Substitutions in an antibody Fv modelled against a bacterial ABM domain protein

The target is a bacterial ABM domain-containing protein, possibly represented here by a single domain, and the binder is an antibody Fv.

Target sequence: MPITRFIYITIDPADVDKAVDIWKKECGPLMIQQKGCISERLLRSRDAHEFISCSEWDSEADIEMYAHSDAHAEIVRHTRRLKGAKAEVKLYEAVT

Starting heavy-chain and light-chain sequences: VH: EVKLEESGGGLVQPGGSMKLSCVASRFPASWLTFNWVRQSPEKGLEWVAQIRTKLFNYATHYAESVKGRFTISRDDSKSSVYLQMNNLRAEDTGIYYCTGNGNANWGQGTLVTVSA VL: DIVMTQAAPSVPVTPGESVSISCRSSKSLPVTLGITFLYWFLQRPGQSPQLLIYRVNERASGVPDRFSGSGSGTAFTLRISRVEAEDVGVYYCMQQEEYPRTFGAGTKLELK

Here is the predicted structure of the unmutated complex.
């Protein structure tokens, strides 16, 4: 069952451009290369200093394997430059 | 869930060599980073070595106590990970575990005894 | 090297009690997007270690919700509510922030 994974990211307003650069260069490329990752996008709020990482996966099992993976660990390490950033992960399945 | 099975342990004299094997199944091994972790009564759990995936150029890391004597390697076509151990010492005695997927999965362990 | 310290070598417990097991690191472990590379393992008698908690507070698949983790910086805690006989074993903490990866010496949970 395909699963959509949303990461809701809030950051320091001073770091918006830096966050985009880190994601484009380091995080997105690692994520899209993982087993079962169908697509990945970073969305920026038009009104606030927050982002959504939106990815689609073949299964929840693939997401679980990714959570333990080197790629996930490297993504976390690349984002260390975004001090004080917070994230919340939610999983969805399409009902339409 | 990944299944890991170690083999190749046994008794060896100080200064000897031994090669451990670990076979991964139930998930493609090529997607996984693997570690060797050993356990002894004297030192408890001790991380020994790691080999990363092709995405990370198969990078390796070693505990200082084994650097230069142990070599971790992998053959993804055989779903296998190896630990070549040379110039073995008494302090290398212990149960050696193969782990995968960020230490989420552990094998049953294989006993290595280094004794005169 | 980051030294992981579990001050209590053993903790006696009566089934049904709640217990906490402590782990301290010699360096502060960073938090990035709510993630710290601090892990807990359980080794039951005669078995290999198994992952219990990853990244401070995430339960591994199949781990009951009576297990929970918390902490930050240099101080981390594993809590077991309503201890059952099957929880007997040695609990190890581990950091994966730096090489070498390092484990605590373990805390043995024993039934009274």
């Amino acid at each position: 069952m395909p699963i959509t994974r949303f990461i809701y990211i809030t950051i320091d307003p001073a770091d918006v451009d830096k966050a985009v650069d880190i994601w484009k260069k380091e995080c997105g490329p690692l994520m899209i290369q993982q087993k079962g990752c169908i697509s990945e996008r970073l969305l920026r709020s038009r009104d606030a200093h927050e982002f959504i990482s939106c990815s689609e996966w073949d299964s929840e099992a693939d997401i679980e394997m990714y959570a333990h993976s080197d790629a996930h660990a490297e993504i976390v390490r690349h984002t260390r430059r975004l001090k004080g950033a917070k994230a919340e992960v939610k999983l969805y399945e399409a009902v339409t | 869930e990944v299944k890991l099975e170690e083999s190749g342990g046994g008794l060896v004299q100080p200064g000897g060599s031994m090669k451990l094997s670990c076979v991964a199944s139930r998930f493609p091994a090529s997607w996984l980073t693997f570690n060797w972790v050993r356990q002894s009564p004297e030192k408890g759990l001790e991380w020994v070595a790691q080999i990363r995936t092709k995405l990370f150029n198969y990078a390796t890391h070693y505990a200082e106590s084994v650097k230069g004597r142990f070599t971790i390697s992998r053959d993804d076509s055989k779903s296998s990970v190896y630990l070549q151990m040379n110039n073995l010492r008494a302090e290398d005695t212990g149960i050696y575990y193969c782990t995968g997927n960020g230490n989420a999965n552990w094998g049953q362990g294989t006993l290595v005894t280094v004794s005169a | 090297d980051i030294v992981m310290t579990q001050a209590a070598p053993s903790v006696p417990v009566t089934p049904g009690e709640s217990v906490s097991i402590s782990c301290r690191s010699s360096k502060s472990l960073p938090v990035t997007l709510g993630i710290t590379f601090l892990y807990w393992f359980l080794q039951r008698p005669g078995q290999s270690p198994q992952l219990l908690i990853y990244r401070v507070n995430e339960r591994a698949s199949g781990v009951p919700d009576r297990f929970s983790g918390s902490g930050s910086g240099t101080a981390f805690t594993l809590r077991i509510s309503r201890v059952e006989a099957e929880d007997v074993g040695v609990y190890y903490c581990m950091q994966q922030e730096e090489y070498p990866r390092t484990f605590g010496a373990g805390t043995k949970l024993e039934l009274k």

The site is largely helical. It includes the target's Leu30 to Lys35 segment, a stretch from Glu64 to Arg80, and the loop and strand that lead on to Ala87. Numbering is sequential along each chain; binder residues are labelled heavy-chain or light-chain, and unlabelled residues belong to the target. All structures and outcomes below are model predictions, and none has been tested experimentally. Each mutant is made from, and compared with, the running best, initially the starting design.

1. Model output for heavy-chain W31D is impaired binding to the target. The CDR-H1 tryptophan rests against the target's Gln34 and Lys35, whereas aspartate only grazes Lys35 and forms no salt bridge. A new backbone hydrogen bond from light-chain Ser61 to Glu64 does not compensate, which suggests that the broad ring surface matters here.

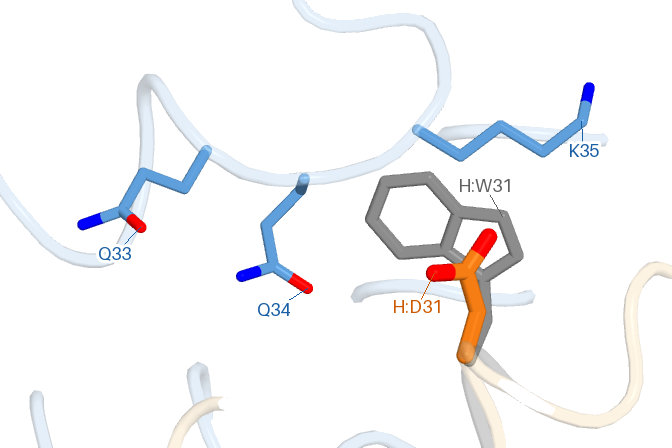
Heavy-chain W31D beside target Gln33, Gln34 and Lys35, with the old side chain gray, the new one orange and target residues blue, as in all close-ups. Throughout, dashed lines are the polar contacts of just the one model drawn; a bond that most other predictions lack is treated as absent in the text.

2. Heavy-chain N101F leaves the Fv a weaker predicted binder. In CDR-H3, phenylalanine meets the same target residues as asparagine, Met65 and His68. The contacts do not explain the loss, although a bulky ring may fit less comfortably than a small amide.

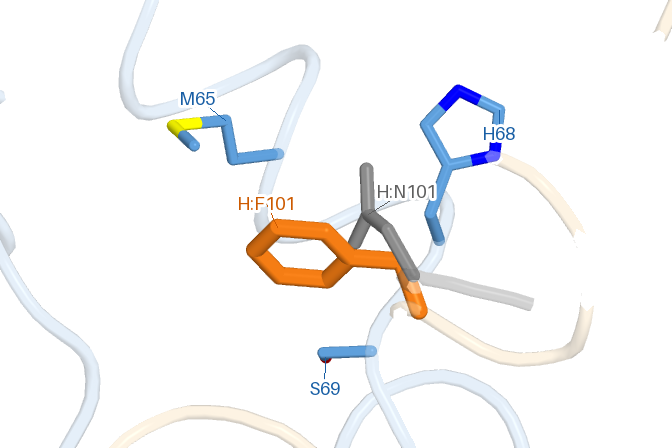
Heavy-chain N101F with target Met65, His68 and Ser69.

3. If heavy-chain R52Y + light-chain I35Y is introduced, the computed verdict for binding is impairment. The CDR-H2 arginine forms salt bridges with Asp70 and Glu74, which the neutral tyrosine hardly reaches. The CDR-L1 tyrosine keeps isoleucine's contact with Val76 and adds His72, while light-chain Thr32 loses Thr79 and light-chain Phe37 loses Arg77. The missing charge pairing is a plausible cause, but neither substitution is isolated.

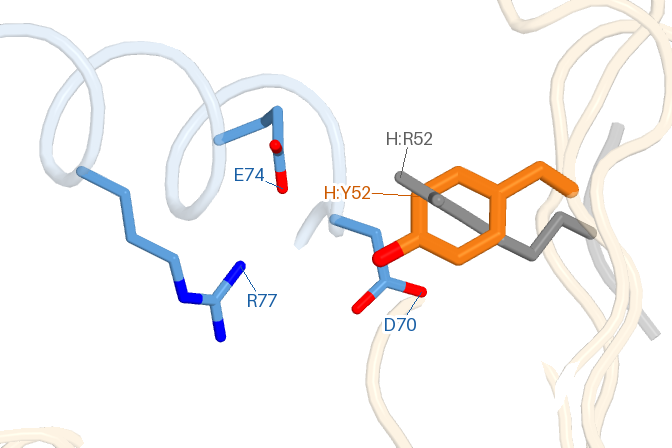
Heavy-chain R52Y with target Asp70, Glu74 and Arg77.

4. The predicted interaction between the target and the heavy-chain F56D + light-chain E97Y mutant suffers severely. Originally, the CDR-H2 phenylalanine lies across Leu30, Asp70, Ala71 and Glu74, and the CDR-L3 glutamate pairs with Arg80. The mutant cannot be placed reliably, so its contacts are unknown. Putting an acid beside two target acids while removing a salt bridge could reasonably account for this.

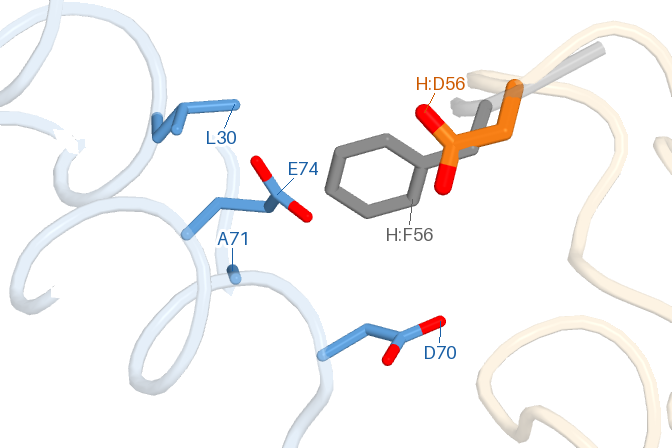
Heavy-chain F56D, laid onto the earlier design's pose, with target Leu30, Asp70, Ala71 and Glu74.

5. For heavy-chain N101M + light-chain Y54Q, the model reports greatly impaired binding. Methionine keeps asparagine's contact with Met65 but loses His68. Glutamine, replacing a framework tyrosine, stays against His68 and adds a hydrogen bond to it. However, heavy-chain Ala104 also loses His68 and light-chain Arg55 loses His72, so the pair seems to loosen the fit around both histidines.

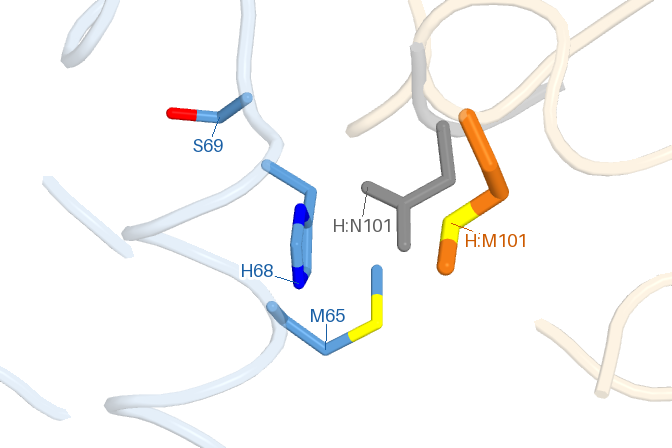
Heavy-chain N101M with target Met65, His68 and Ser69.

6. Light-chain P30Y + I35W makes the Fv a much weaker predicted binder. Before substitution, the proline just brushes Arg80 and the isoleucine sits against Val76; afterwards, the model finds no trustworthy arrangement of the complex. Two large aromatics may crowd or reshape CDR-L1, though their separate effects are unknown.

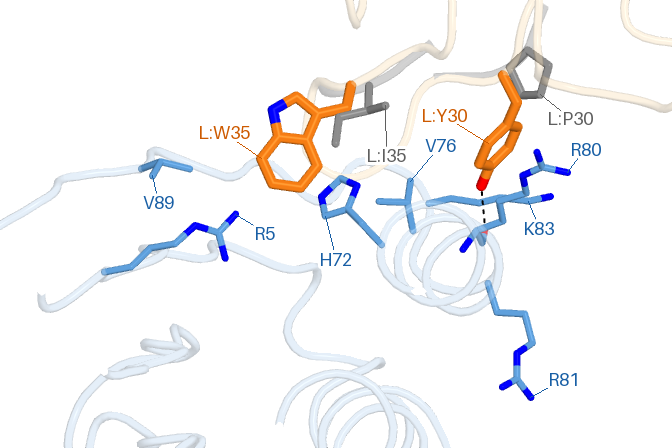
Light-chain P30Y + I35W with target residues including His72, Val76 and Arg80.

7. With heavy-chain R52H + light-chain Y54Q, the expected verdict is impairment. Histidine hydrogen-bonds to Asp70 but replaces neither of arginine's salt bridges, and glutamine again hydrogen-bonds to His68. Nearby, heavy-chain Leu55 loses Leu30 and heavy-chain Phe56 loses Glu74. Both mutants lacking heavy-chain Arg52 fare worse, consistent with a need for positive charge there, although each carries a second substitution.

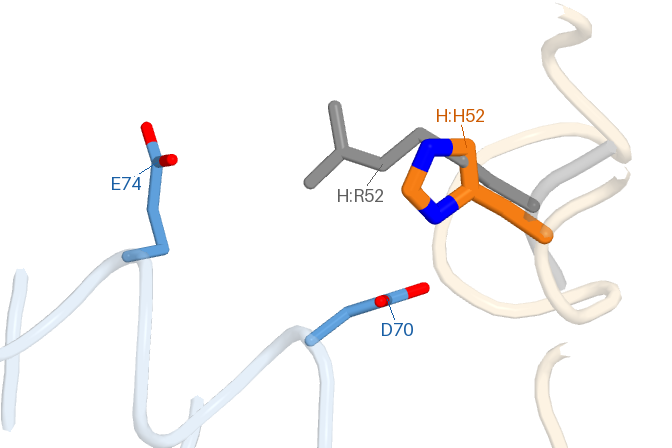
Heavy-chain R52H with target Asp70 and Glu74.

8. The modelled interaction between the target and the heavy-chain F27Y mutant benefits, and this becomes the running best. The CDR-H1 ring lies against Lys35 and Met65 both before and after, with no hydrogen bond to the target evident for the added hydroxyl. Elsewhere, heavy-chain Leu55 gains Gln33 and light-chain Phe37 loses Arg77. These small shifts offer no clear explanation for the gain.

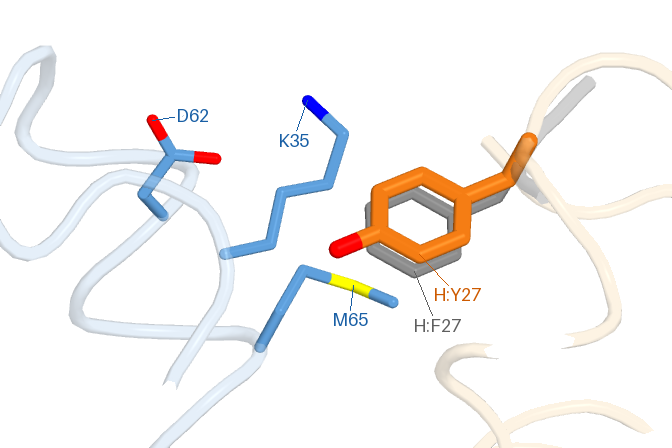
Heavy-chain F27Y with target Lys35, Asp62 and Met65.

9. Model output for heavy-chain F56E is impaired binding. Glutamate retains Leu30 but gives up the ring's contacts with Asp70, Ala71 and Glu74, and heavy-chain Arg52 loses its salt bridge to Asp70. New hydrogen bonds to Asp70, from heavy-chain Gln50 and light-chain Gln96, do not make up the difference. Together with mutant 4, this suggests that the partly hydrophobic, partly acidic patch suits a neutral ring better than a carboxylate.

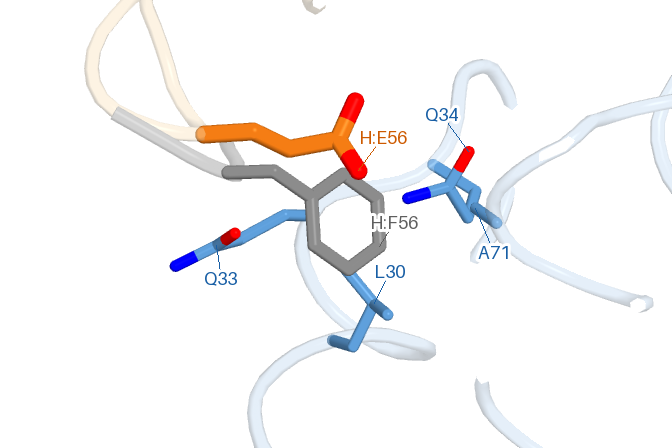
Heavy-chain F56E, with the old binder laid onto the new pose, beside target Leu30, Gln33, Gln34 and Ala71.

10. Light-chain Y54T leaves the Fv an about equally good binder in the model, and is not carried forward. Threonine maintains tyrosine's contact with His68, while light-chain Arg55 trades its hydrogen bond to His72 for one to the backbone of Ala67. An aromatic ring thus appears dispensable at this framework position.

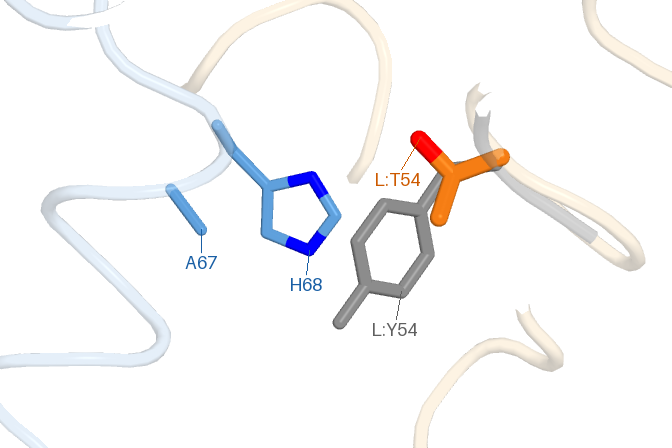
Light-chain Y54T with target Ala67 and His68.

11. If heavy-chain N101F + light-chain P30D is introduced, the predicted verdict is severe impairment. In the running best, the asparagine contacts Met65 and His68 and the proline contacts Arg80, but the mutant has no dependable binding geometry. Heavy-chain N101F is already unfavorable alone in mutant 2. The larger loss here, like that of mutant 6, hints that the proline helps shape CDR-L1.

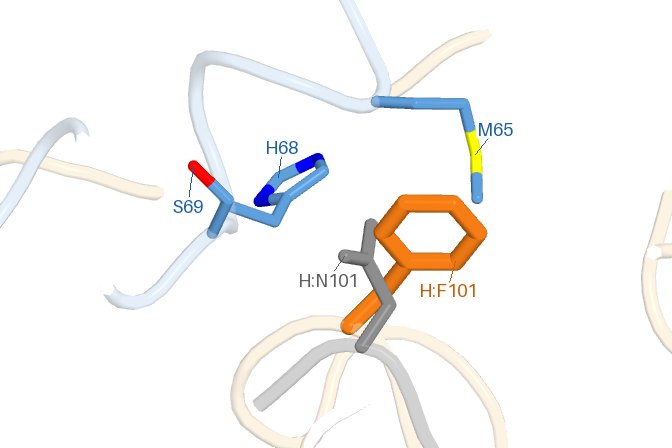
Heavy-chain N101F, laid onto the earlier design's pose, with target Met65, His68 and Ser69.

12. The computed interaction of the target with the light-chain V31D mutant benefits, making it the running best. Valine has no persistent target contact, and aspartate only skims Arg80 and Ala85, without a salt bridge. The larger changes involve its CDR-L1 neighbors. Light-chain Thr32 loses Val76 and exchanges its earlier hydrogen bond to Arg80 for a backbone one, light-chain Ile35 gains a backbone hydrogen bond to Arg80, and light-chain Leu33 bonds backbone to backbone with Ala85. The aspartate probably acts indirectly, settling the loop around the target's arginine.

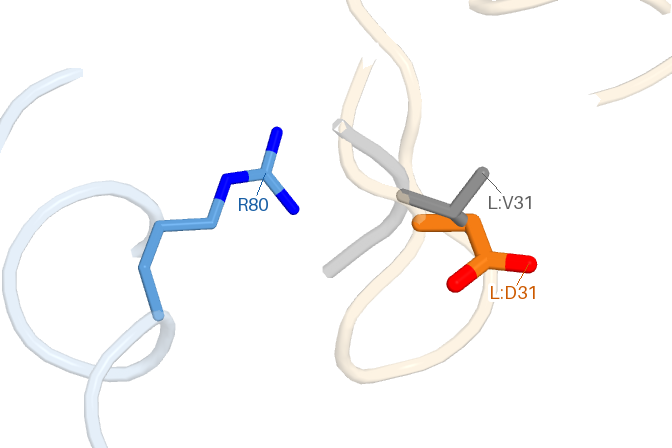
Light-chain V31D with target Arg80.

13. For heavy-chain W31K + G102H, model output is impaired binding. Lysine abandons tryptophan's contacts with Gln34 and Lys35 and only glances off Gln33. In CDR-H3, where glycine scarcely meets His68, histidine contacts Ser69 and hydrogen-bonds to Asp70. As in mutant 1, losing the ring may outweigh a polar gain, but the histidine could carry a cost of its own.

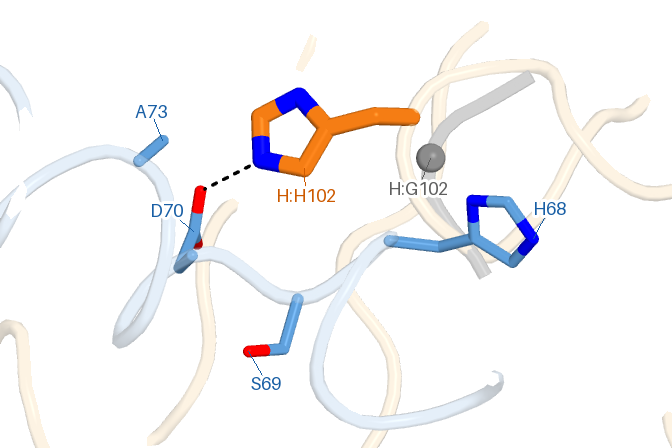
Heavy-chain G102H with target His68, Ser69, Asp70 and Ala73.

14. Heavy-chain T33K leaves predicted binding about as good as before, and is not retained. The CDR-H1 threonine hydrogen-bonds to Asp70, whereas lysine lies against it without forming a salt bridge. Heavy-chain Thr53 gains hydrogen bonds to Asp70 and heavy-chain Trp31 reaches Gln33, so losses and gains may roughly cancel.

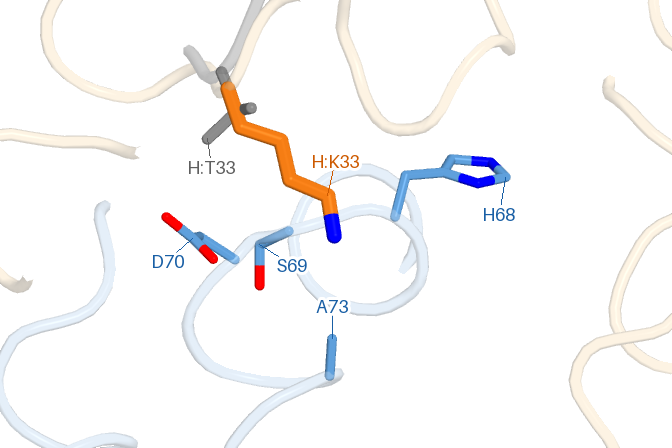
Heavy-chain T33K with target His68, Ser69, Asp70 and Ala73.

15. If light-chain L33P + R55H is introduced, the modelled verdict is improvement, and the pair joins the running best. Proline keeps leucine's contacts with Thr79, Ala85 and Ala87, adds Lys86, and shifts the backbone-to-backbone hydrogen bond from Ala85 to Ala87. In CDR-L2, histidine gives up arginine's hydrogen bond to His72 and only lightly meets that residue and Ala67. Light-chain Ile35 and Phe37 also leave His72, while light-chain Thr32 moves from Thr79 to Ala85 and the light-chain Gln96 backbone bonds to Arg77. A stiffer CDR-L1 against the target's strand is one explanation, but neither substitution can be credited alone.

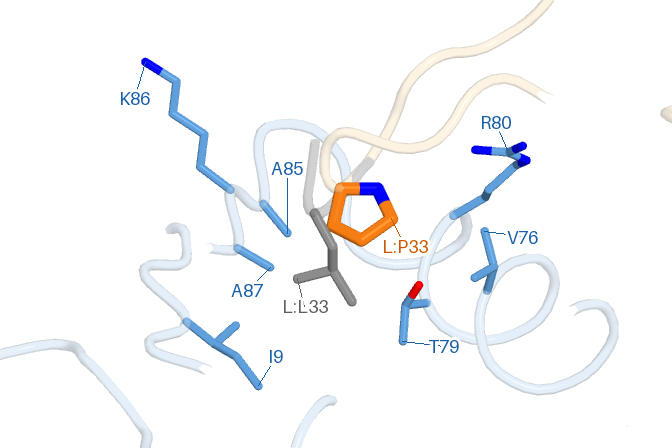
Light-chain L33P with target residues including Thr79, Ala85, Lys86 and Ala87.

16. The predicted interaction between the target and the light-chain R101I mutant is essentially unaffected, so the running best stands. The CDR-L3 arginine lies near the like-charged Arg77, and isoleucine makes no lasting target contact. Any repulsion is apparently mild, or its removal is offset by something the contacts do not show.

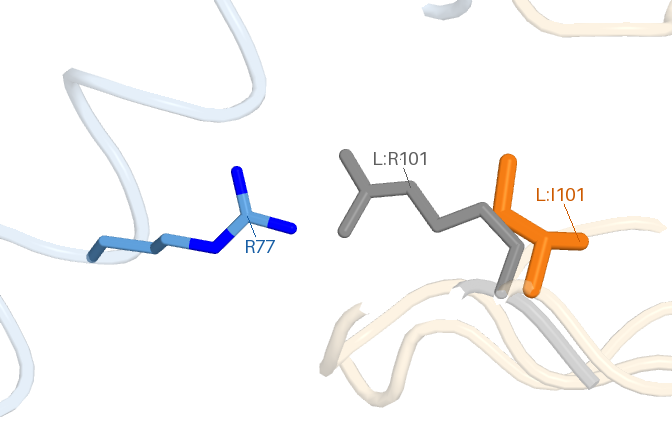
Light-chain R101I with target Arg77.

17. Model output for heavy-chain W31Y is essentially unaltered binding, and tryptophan stays. Tyrosine loses Gln34 but remains against Lys35. Set beside the aspartate and lysine of mutants 1 and 13, this suggests that an aromatic face against Lys35 is the useful feature.

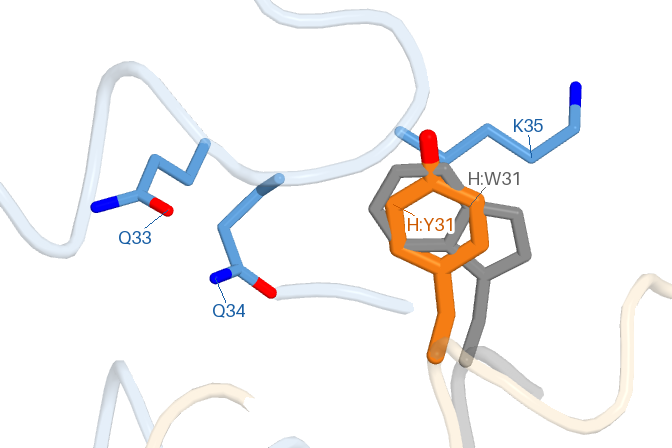
Heavy-chain W31Y with target Gln33, Gln34 and Lys35.

The best design overall carries heavy-chain F27Y and light-chain V31D + L33P + R55H. It is predicted to bind far better than the starting design, and its interface is modelled with confidence.

Final sequences: VH: EVKLEESGGGLVQPGGSMKLSCVASRYPASWLTFNWVRQSPEKGLEWVAQIRTKLFNYATHYAESVKGRFTISRDDSKSSVYLQMNNLRAEDTGIYYCTGNGNANWGQGTLVTVSA VL: DIVMTQAAPSVPVTPGESVSISCRSSKSLPDTPGITFLYWFLQRPGQSPQLLIYHVNERASGVPDRFSGSGSGTAFTLRISRVEAEDVGVYYCMQQEEYPRTFGAGTKLELK

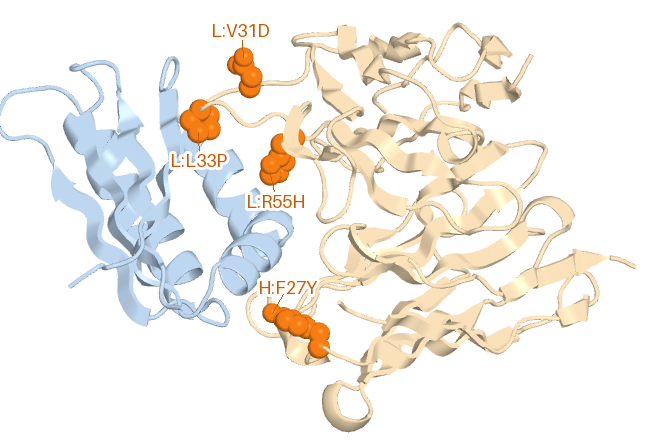
The whole final complex, with the target pale blue, the binder pale orange and the side chains that differ from the start as orange spheres.

Against this target, the predictions favor aromatic residues around Lys35: tyrosine at heavy-chain 27, and tryptophan or tyrosine at heavy-chain 31. At Asp70 and Glu74, they favor phenylalanine at heavy-chain 56 and, on evidence from paired substitutions, arginine at heavy-chain 52. The small asparagine at heavy-chain 101 suits Met65 and His68. From Val76 to Ala87, the favored arrangement is a CDR-L1 whose backbone hydrogen-bonds to Arg80 and the strand beyond, with aspartate at light-chain 31 and proline at light-chain 33, the latter tested only alongside light-chain His55. Light-chain Pro30, Ile35 and Glu97, the salt-bridge partner of Arg80, are prudent to keep, though none is varied alone.

The predictions disfavor acids at heavy-chain 56, charged replacements for the ring at heavy-chain 31, bulky hydrophobic residues at heavy-chain 101, and a pair of large aromatics added to CDR-L1. Heavy-chain 33 and light-chain 54 and 101 each tolerate a substitution without predicted benefit. Overall, the model favors keeping the heavy-chain packing and charge pairing while refining the shape of the light-chain loop.